User: How can an antibody grip a surface where nonpolar side chains lie among acidic and basic ones, when burying a charge means stripping away its water? That is the problem at this site on a bacterial DUF3088 family protein, for which we have an antibody Fv.

Target sequence: MAKDILFTLAAGFTRDLQGPLYCPECAITEGLLHYHPELRERLDVRTIDFKRPRPEIVALLGETNQDCPCLIVAEPAKADGLPVSTFEDKTFINDHKAIIEYLARNYGTSRPAHD

Starting Fv: VH: QVQLQQSDAELVKPGASVKISCKASGYTLTNDEMHWAKQKPEQGLEWIGYINLQNGSTKYNEKFKGKATLTADKSSSTAYMQLNSLTSEDSAVYFCKRRGPKHWGQGTTLTVSS VL: DIQMTQSPASLSVSVGETVTITCRASENIDDILAWYQQKQGKSPQLLVYAAKILADGVPSRFSGSGSGTQYSLKINSLQSEDFGSYYCQHMRSYPFTFGGGTRLEIK

Co-folded model of the target and the binder:
Amino acid sequence: MAKDILFTLAAGFTRDLQGPLYCPECAITEGLLHYHPELRERLDVRTIDFKRPRPEIVALLGETNQDCPCLIVAEPAKADGLPVSTFEDKTFINDHKAIIEYLARNYGTSRPAHD
Amino acid sequence: QVQLQQSDAELVKPGASVKISCKASGYTLTNDEMHWAKQKPEQGLEWIGYINLQNGSTKYNEKFKGKATLTADKSSSTAYMQLNSLTSEDSAVYFCKRRGPKHWGQGTTLTVSS
Amino acid sequence: DIQMTQSPASLSVSVGETVTITCRASENIDDILAWYQQKQGKSPQLLVYAAKILADGVPSRFSGSGSGTQYSLKINSLQSEDFGSYYCQHMRSYPFTFGGGTRLEIK
Repeated sequence: MAKDILFTLAAGFTRDLQGPLYCPECAITEGLLHYHPELRERLDVRTIDFKRPRPEIVALLGETNQDCPCLIVAEPAKADGLPVSTFEDKTFINDHKAIIEYLARNYGTSRPAHD
Repeated sequence: QVQLQQSDAELVKPGASVKISCKASGYTLTNDEMHWAKQKPEQGLEWIGYINLQNGSTKYNEKFKGKATLTADKSSSTAYMQLNSLTSEDSAVYFCKRRGPKHWGQGTTLTVSS
Repeated sequence: DIQMTQSPASLSVSVGETVTITCRASENIDDILAWYQQKQGKSPQLLVYAAKILADGVPSRFSGSGSGTQYSLKINSLQSEDFGSYYCQHMRSYPFTFGGGTRLEIK
């Protein structure tokens, strides 16, 4: 059974000689993993480096689809009604709000208290 | 960036057929669905159906079976909708859209007039 | 088929007022519902998906709420650019039916 794949950026990176930094959108998805630690076993969670190119993403989604957080959906029907993107035969979500909703729908995770 | 470009407005006579196109660009389309909707002036939107651009499979709203025929040309990333036996009730703006809620074509106005 | 009943069909309001538009589904749609804004002569533009998530670039004066069969779109402090038509759509199962629409006009 193919798992959904969640890409996040490792915190503590440097950009333009400023650091340490973190990706705010990735931090939201990492917080969800913290609140629901069993999720790390049910998802294929991949923490990658900030610096481009991001070879694991490029191999799956091509050079133009490297933004994080990013969720590659194993079963496209489970993302019905969400703003998804496609590359070849892959369906993916690169909007953190849509990722949180996908996880709530399909993994029973909690939703944000206020929208 | 994803764009859906539809064919130009059509003026046709009752009883004729018309074929509306929707060309997708800005990425390589594979295993994607092209959905279609109808909007009459000052009325709501109606979902017509979809076609899978890779394998040609279709699904139709029962209301539009026999009226609409969906086809696709995978090599040009273009979906088509043919409307048959046109009447004034078919006068509307027709939209293509991707499976998700975000990307819509610009619309094609069909006017059926004697 | 899941039927979507949208109300009101039209509404005359002034800039600065608060507006609520509702959609009722004939059966549970599990929050798989989008709200669109449509300006005359244009295609629909996504406002809200999954019943309550604002699409990128949509002002925070818009909000979606509801669950099960009852859903609402709220516009706080209406602006002049908010006049136009609004539609809901479910994507729970085929056919992906739309609500009848709401025309929002300047009083």

Reply: It has to match both shape and charge. All structures and binding outcomes here are computed rather than measured. Numbering is sequential along each chain, with H: and L: marking the binder's heavy and light chains; unprefixed residues are the target's. Each step is compared with the best design so far.

User: After L:A50E and L:K52R, does the binder bind more or less avidly?

Reply: Less avidly, the prediction says, so both are dropped. L:Ala50 in CDR-L2 packs against Glu101, while L:Lys52 lies near the like-charged Arg111. The variant has no reliable pose, but placing an acid beside Glu101 is a plausible cause.

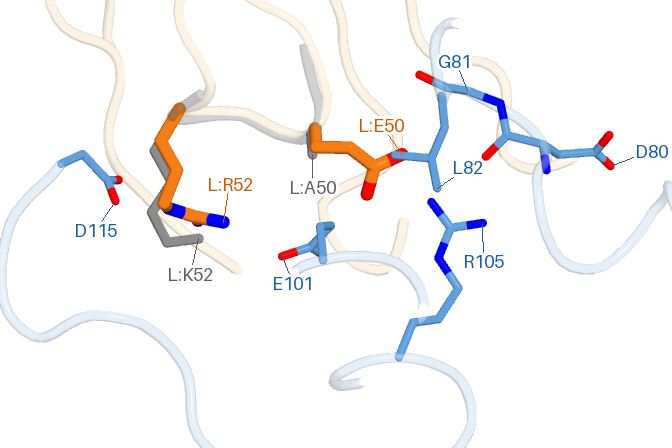
L:A50E and L:K52R with Glu101 and Arg105, showing old side chains in gray, new ones in orange and target residues in blue. Dashes in these pictures mark polar contacts in a single prediction; the text goes by what most predictions agree on, which may be fewer bonds.

User: Could H:Y27R and L:F96W cost the binder some grip?

Reply: No, the predicted grip tightens, and both are kept. In CDR-H1, H:Tyr27 grazes Thr86 and its replacement grazes Thr64; neither aromatic at L:96 makes steady contact. H:Asn31 gains a hydrogen bond to the Asp89 backbone as H:Thr30 loses its packing on Glu88. These shifts don't clearly explain the gain.

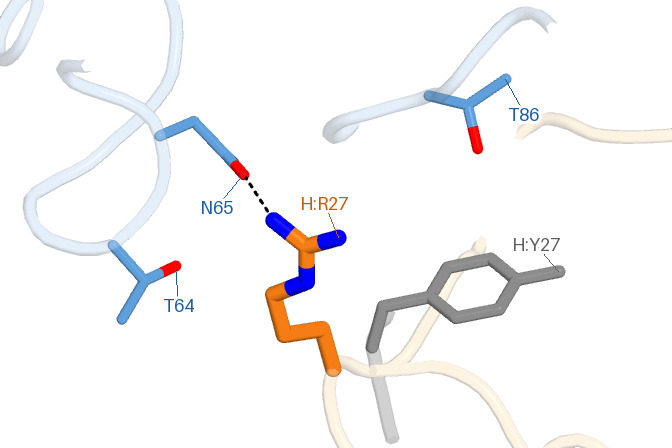
H:Y27R with Thr64, Asn65 and Thr86.

User: If we swap in H:R27V and L:I53V, does it hold on any differently?

Reply: Not really; predicted binding is about the same, and neither is kept. H:Val27 has no steady contact, and H:Asn31 loses its new hydrogen bond. L:Ile53 packs on Lys97 and Glu101, whereas the shorter valine reaches only Lys97.

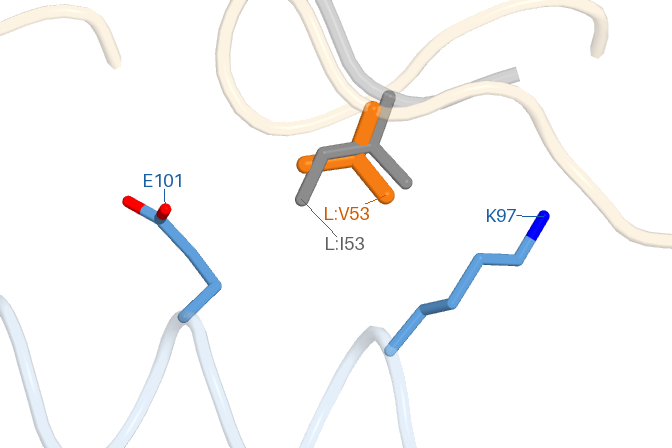
L:I53V with Lys97 and Glu101.

User: Are H:L29F and H:T30N a gain or a loss?

Reply: A predicted gain, and both carry forward. H:Leu29 packs on Thr86, while phenylalanine only brushes Glu88. H:Asn30 packs on Glu88, which threonine hardly reaches. H:Arg27 now forms a salt bridge with Glu88, and the H:Thr28 backbone hydrogen-bonds to Thr86, suggesting that the pair reseats CDR-H1.

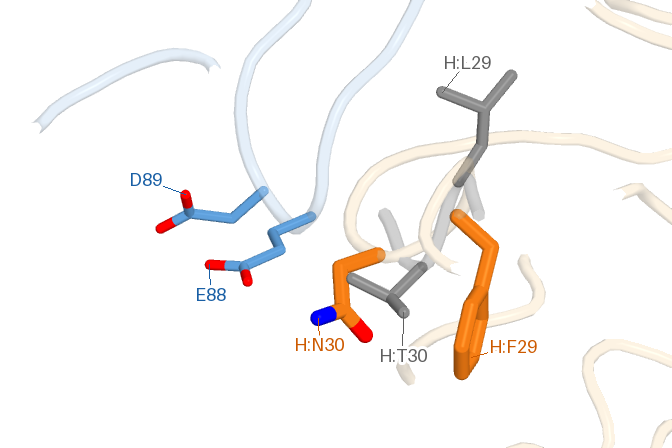
H:T30N and H:L29F with Glu88 and Asp89.

User: Does H:P101F bind less or more avidly than the best design so far?

Reply: Far less avidly in the model, so it is dropped. H:Pro101 in CDR-H3 packs on Gly81 and Leu82, and phenylalanine adds Pro83. However, the H:Arg27 salt bridge and H:Thr28 hydrogen bond disappear. In this setting, the local gain may come at CDR-H1's expense.

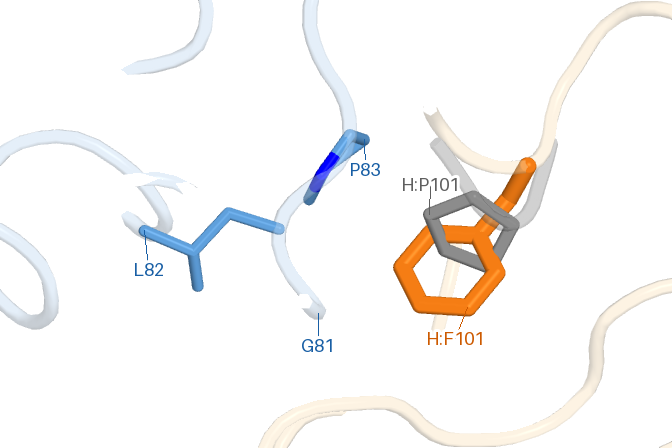
H:P101F with Gly81, Leu82 and Pro83.

User: After L:M91F, is binding stronger or weaker?

Reply: Stronger, as modelled, and it stays. L:Met91 in CDR-L3 packs on Gly81; phenylalanine covers Asp80 too, although H:Thr28 loses its hydrogen bond. A flat ring probably suits the backbone that glycine leaves exposed.

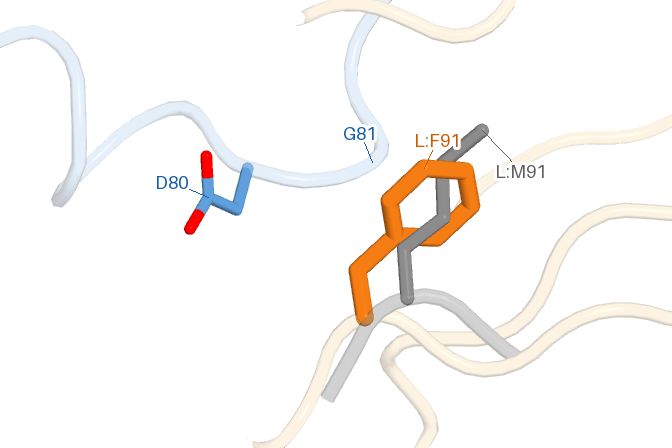
L:M91F with Asp80 and Gly81.

User: Could H:N31A, H:R98L, L:Y49Q and L:A50N loosen the grip?

Reply: Yes, the predicted grip loosens sharply, and none is kept. Beforehand, H:Asn31 packs on Asp89, H:Arg98 grazes Thr86 and L:Ala50 meets Glu101. The framework residue L:Tyr49 packs on Leu82, Pro83 and Ala98 and hydrogen-bonds to the Ala98 backbone. Losing that ring could be costly, but the variant has no dependable pose and no mutation can be singled out.

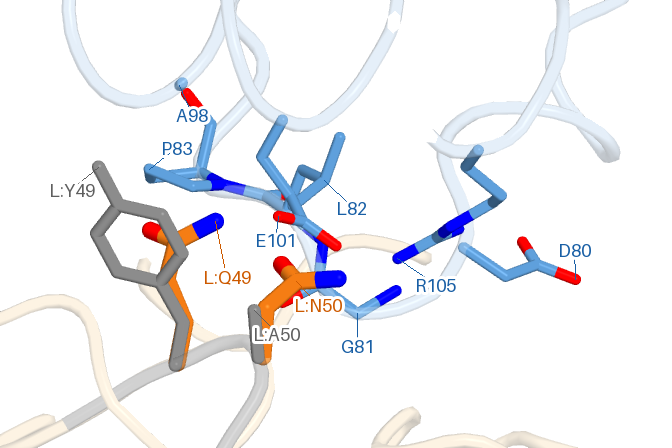
L:Y49Q and L:A50N with Leu82, Pro83, Ala98 and Glu101.

User: With H:D32L and H:K102Y, does the hold change?

Reply: Yes, it is predicted to lose much of its hold, so both are discarded. H:Asp32 lightly touches Pro76, Thr86 and Thr91, and H:Lys102 packs on Pro83. Both charges give way to bulky neutral groups, but without a trustworthy pose the cause stays open.

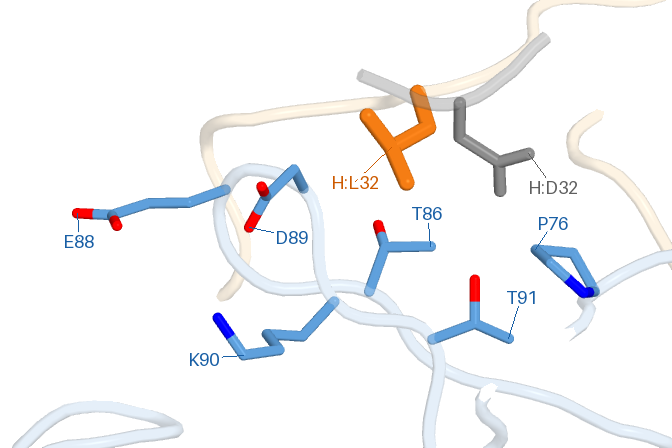
H:D32L with Pro76, Thr86 and Thr91.

User: Is the reversion H:R27Y a gain or a loss?

Reply: A predicted loss, so arginine stays. By now H:Arg27 packs on Phe87 and holds Glu88 through a salt bridge and a backbone-to-backbone hydrogen bond. Tyrosine merely skims Thr86, and new contacts from H:Asn31 and H:Arg98 apparently fail to compensate. Since the earlier valine variant is tolerated, arginine's value may depend on the loop bringing it to Glu88.

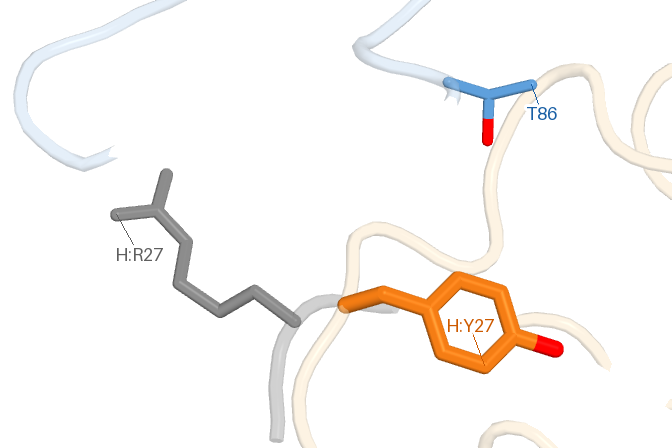
H:R27Y with Thr86.

User: Does H:N31I bind less or more avidly?

Reply: Less avidly, by prediction, and it is dropped. H:Asn31 packs on Asp89, while isoleucine only grazes Thr86. H:Arg98 gains a hydrogen bond to Thr86, but H:Arg27 loses its Phe87 packing and its backbone bond to Glu88. A branched, nonpolar side chain seems to suit this acidic loop poorly.

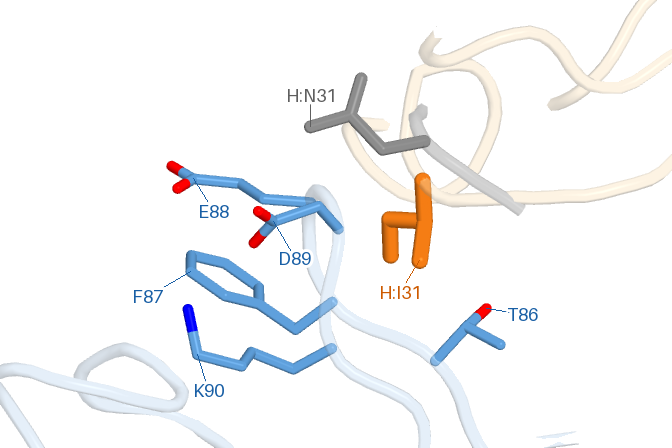
H:N31I with Thr86, Phe87, Glu88 and Asp89.

User: After H:R27Y, H:T28R, H:K102V and L:Y49L, what happens to binding?

Reply: It is predicted to weaken greatly, and all are dropped. H:Thr28 has only a glancing contact with Thr86, but the other mutations replace the arginine on Glu88, the lysine on Pro83 and the tyrosine spanning Leu82, Pro83 and Ala98. No reliable pose emerges, and only H:R27Y is already unfavorable alone.

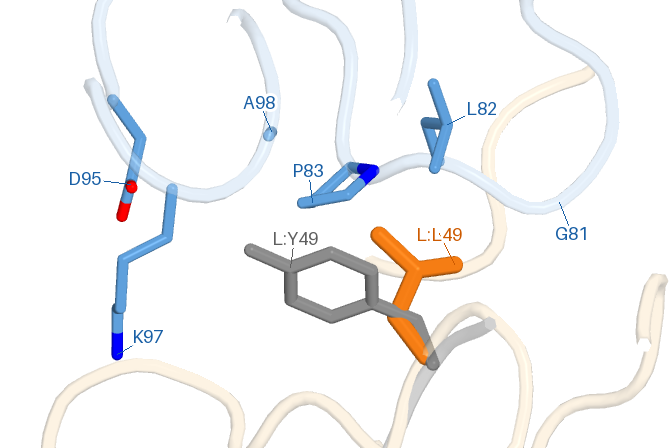
L:Y49L with Leu82, Pro83 and Ala98.

User: Could H:N30T, H:P101F, L:I32D and L:D56T cost some grip?

Reply: No, the modelled grip tightens, and all are kept. L:Ile32 in CDR-L1 simply packs on Arg105, whereas aspartate forms a salt bridge with it. L:Asp56 pairs with Lys97 but sits near the like-charged Asp95; threonine gives up that pairing and hydrogen-bonds to Asp95.

H:Phe101 again adds Pro83, while H:Thr30 gives up asparagine's packing on Glu88 and Asp89 and its hydrogen bond to the Glu88 backbone. H:Arg99 gains Val84 and a hydrogen bond to the Pro76 backbone, though it leaves Ala77; H:Arg27 loses its backbone bond and H:Lys102 leaves Pro83. Better charge matching may drive the gain, but no mutation earns sole credit, least of all H:P101F, which fares badly alone.

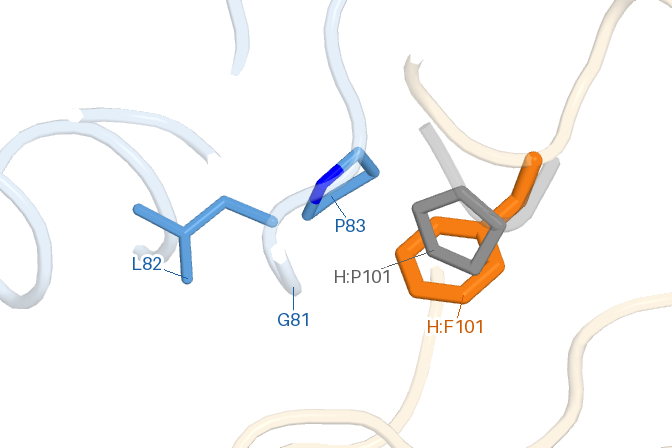
H:P101F with Gly81, Leu82 and Pro83.

User: If we swap in L:I53Y, does it hold on differently?

Reply: Yes, the predicted hold is far weaker, so isoleucine stays. It packs on Lys97 and Glu101, while the tyrosine variant finds no convincing pose. Given the tolerated valine variant, there is probably room against this helix for a compact side chain but not a large ring.

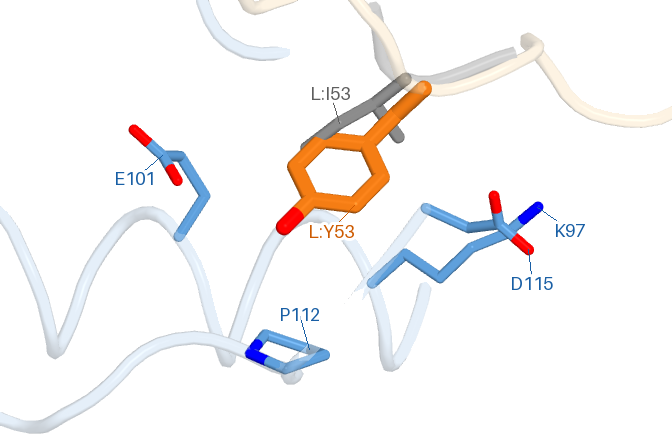
L:I53Y with Lys97 and Glu101.

User: Is L:K52R alone a gain or a loss?

Reply: A wash in the model, and it is not kept. Lysine has no steady contact here, and arginine packs on His114 to no evident benefit. That points toward L:A50E as the trouble in the first step, although the background has changed.

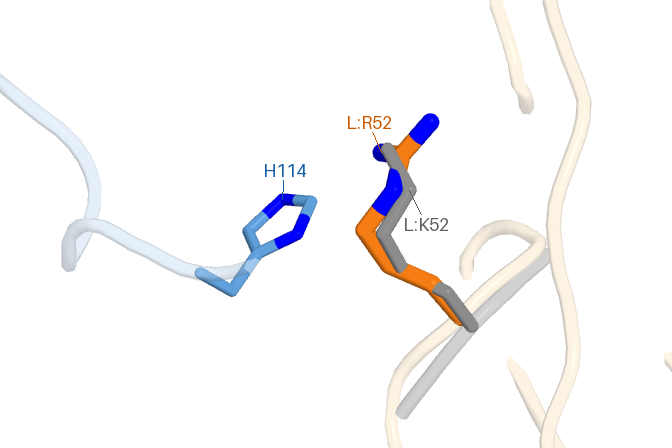
L:K52R with His114.

User: Do H:T30N and H:R99L make it bind less or more avidly?

Reply: Much less avidly, as computed, and both are dropped. H:Thr30 only brushes Glu88 and Asp89, but H:Arg99 forms a salt bridge with Asp80, hydrogen-bonds to the Pro76 backbone and packs on Pro76 and Val84. The variant has no dependable pose. Leucine cannot make those polar bonds, and H:Asn30 appears in earlier best designs, so losing arginine is the likelier cause.

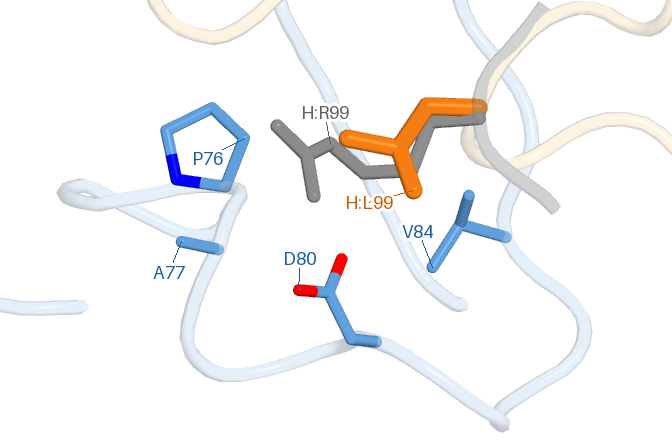
H:R99L with Pro76, Asp80 and Val84.

User: After H:D32E and L:L54I, is binding stronger or weaker?

Reply: Weaker, the model suggests, so neither stays. H:Asp32 grazes Pro76 and Thr91, while glutamate grazes Glu88, possibly inviting repulsion. Leucine and isoleucine at L:54 make the same backbone hydrogen bond to Lys97. These small changes leave the cause uncertain.

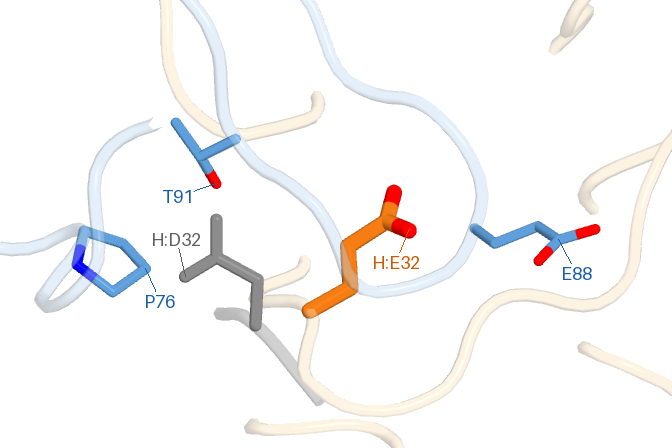
H:D32E with Pro76, Glu88 and Thr91.

User: Could H:F29M and H:G100L loosen the grip?

Reply: Yes, the predicted grip loosens greatly, and both are dropped. H:Phe29 skims Glu88, and H:Gly100 skims Leu82 and Val84. Leucine might crowd that spot or disturb the CDR-H3 turn, but there is no reliable pose to separate the mutations.

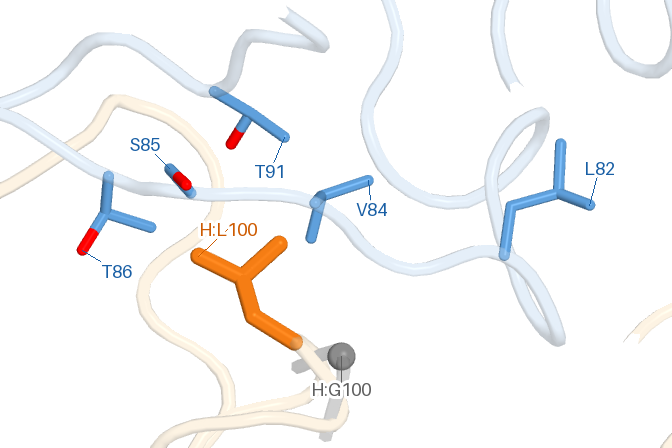
H:G100L with Leu82 and Val84.

User: Which design is best overall, and what does this target want?

Reply: The best carries H:Y27R, H:L29F, H:P101F, L:I32D, L:D56T, L:M91F and L:F96W. It has a confidently modelled interface and far better predicted binding than the start.

Final Fv: VH: QVQLQQSDAELVKPGASVKISCKASGRTFTNDEMHWAKQKPEQGLEWIGYINLQNGSTKYNEKFKGKATLTADKSSSTAYMQLNSLTSEDSAVYFCKRRGFKHWGQGTTLTVSS VL: DIQMTQSPASLSVSVGETVTITCRASENIDDDLAWYQQKQGKSPQLLVYAAKILATGVPSRFSGSGSGTQYSLKINSLQSEDFGSYYCQHFRSYPWTFGGGTRLEIK

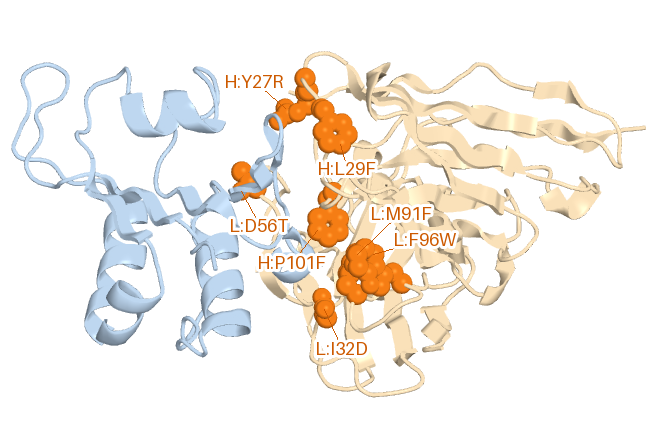
The final complex, with the target pale blue, the binder pale orange and side chains that differ from the start as orange spheres.

The predictions favor aromatic cover over the target loop from Asp80 to Pro83: L:Tyr49, L:Phe91, L:Trp96 (which now packs on Asp80) and, only alongside its companion mutations, H:Phe101. Around it, they favor matched polar partners: H:Arg99 for Asp80, L:Asp32 for Arg105 and a neutral L:Thr56 for Asp95. CDR-H1 does best with H:Arg27, which ends up packed on Phe87, and a polar H:Asn31 against Asp89. Compact L:Ala50 and L:Ile53 suit the helix bearing Lys97 and Glu101, where the L:Leu54 backbone adds a hydrogen bond.

They disfavor tyrosine at L:53 or H:27 and isoleucine at H:31. Less certainly, since these come from combined mutations, they argue against an acid beside Glu101, bulk at H:100, and replacing L:Tyr49 or H:Arg99.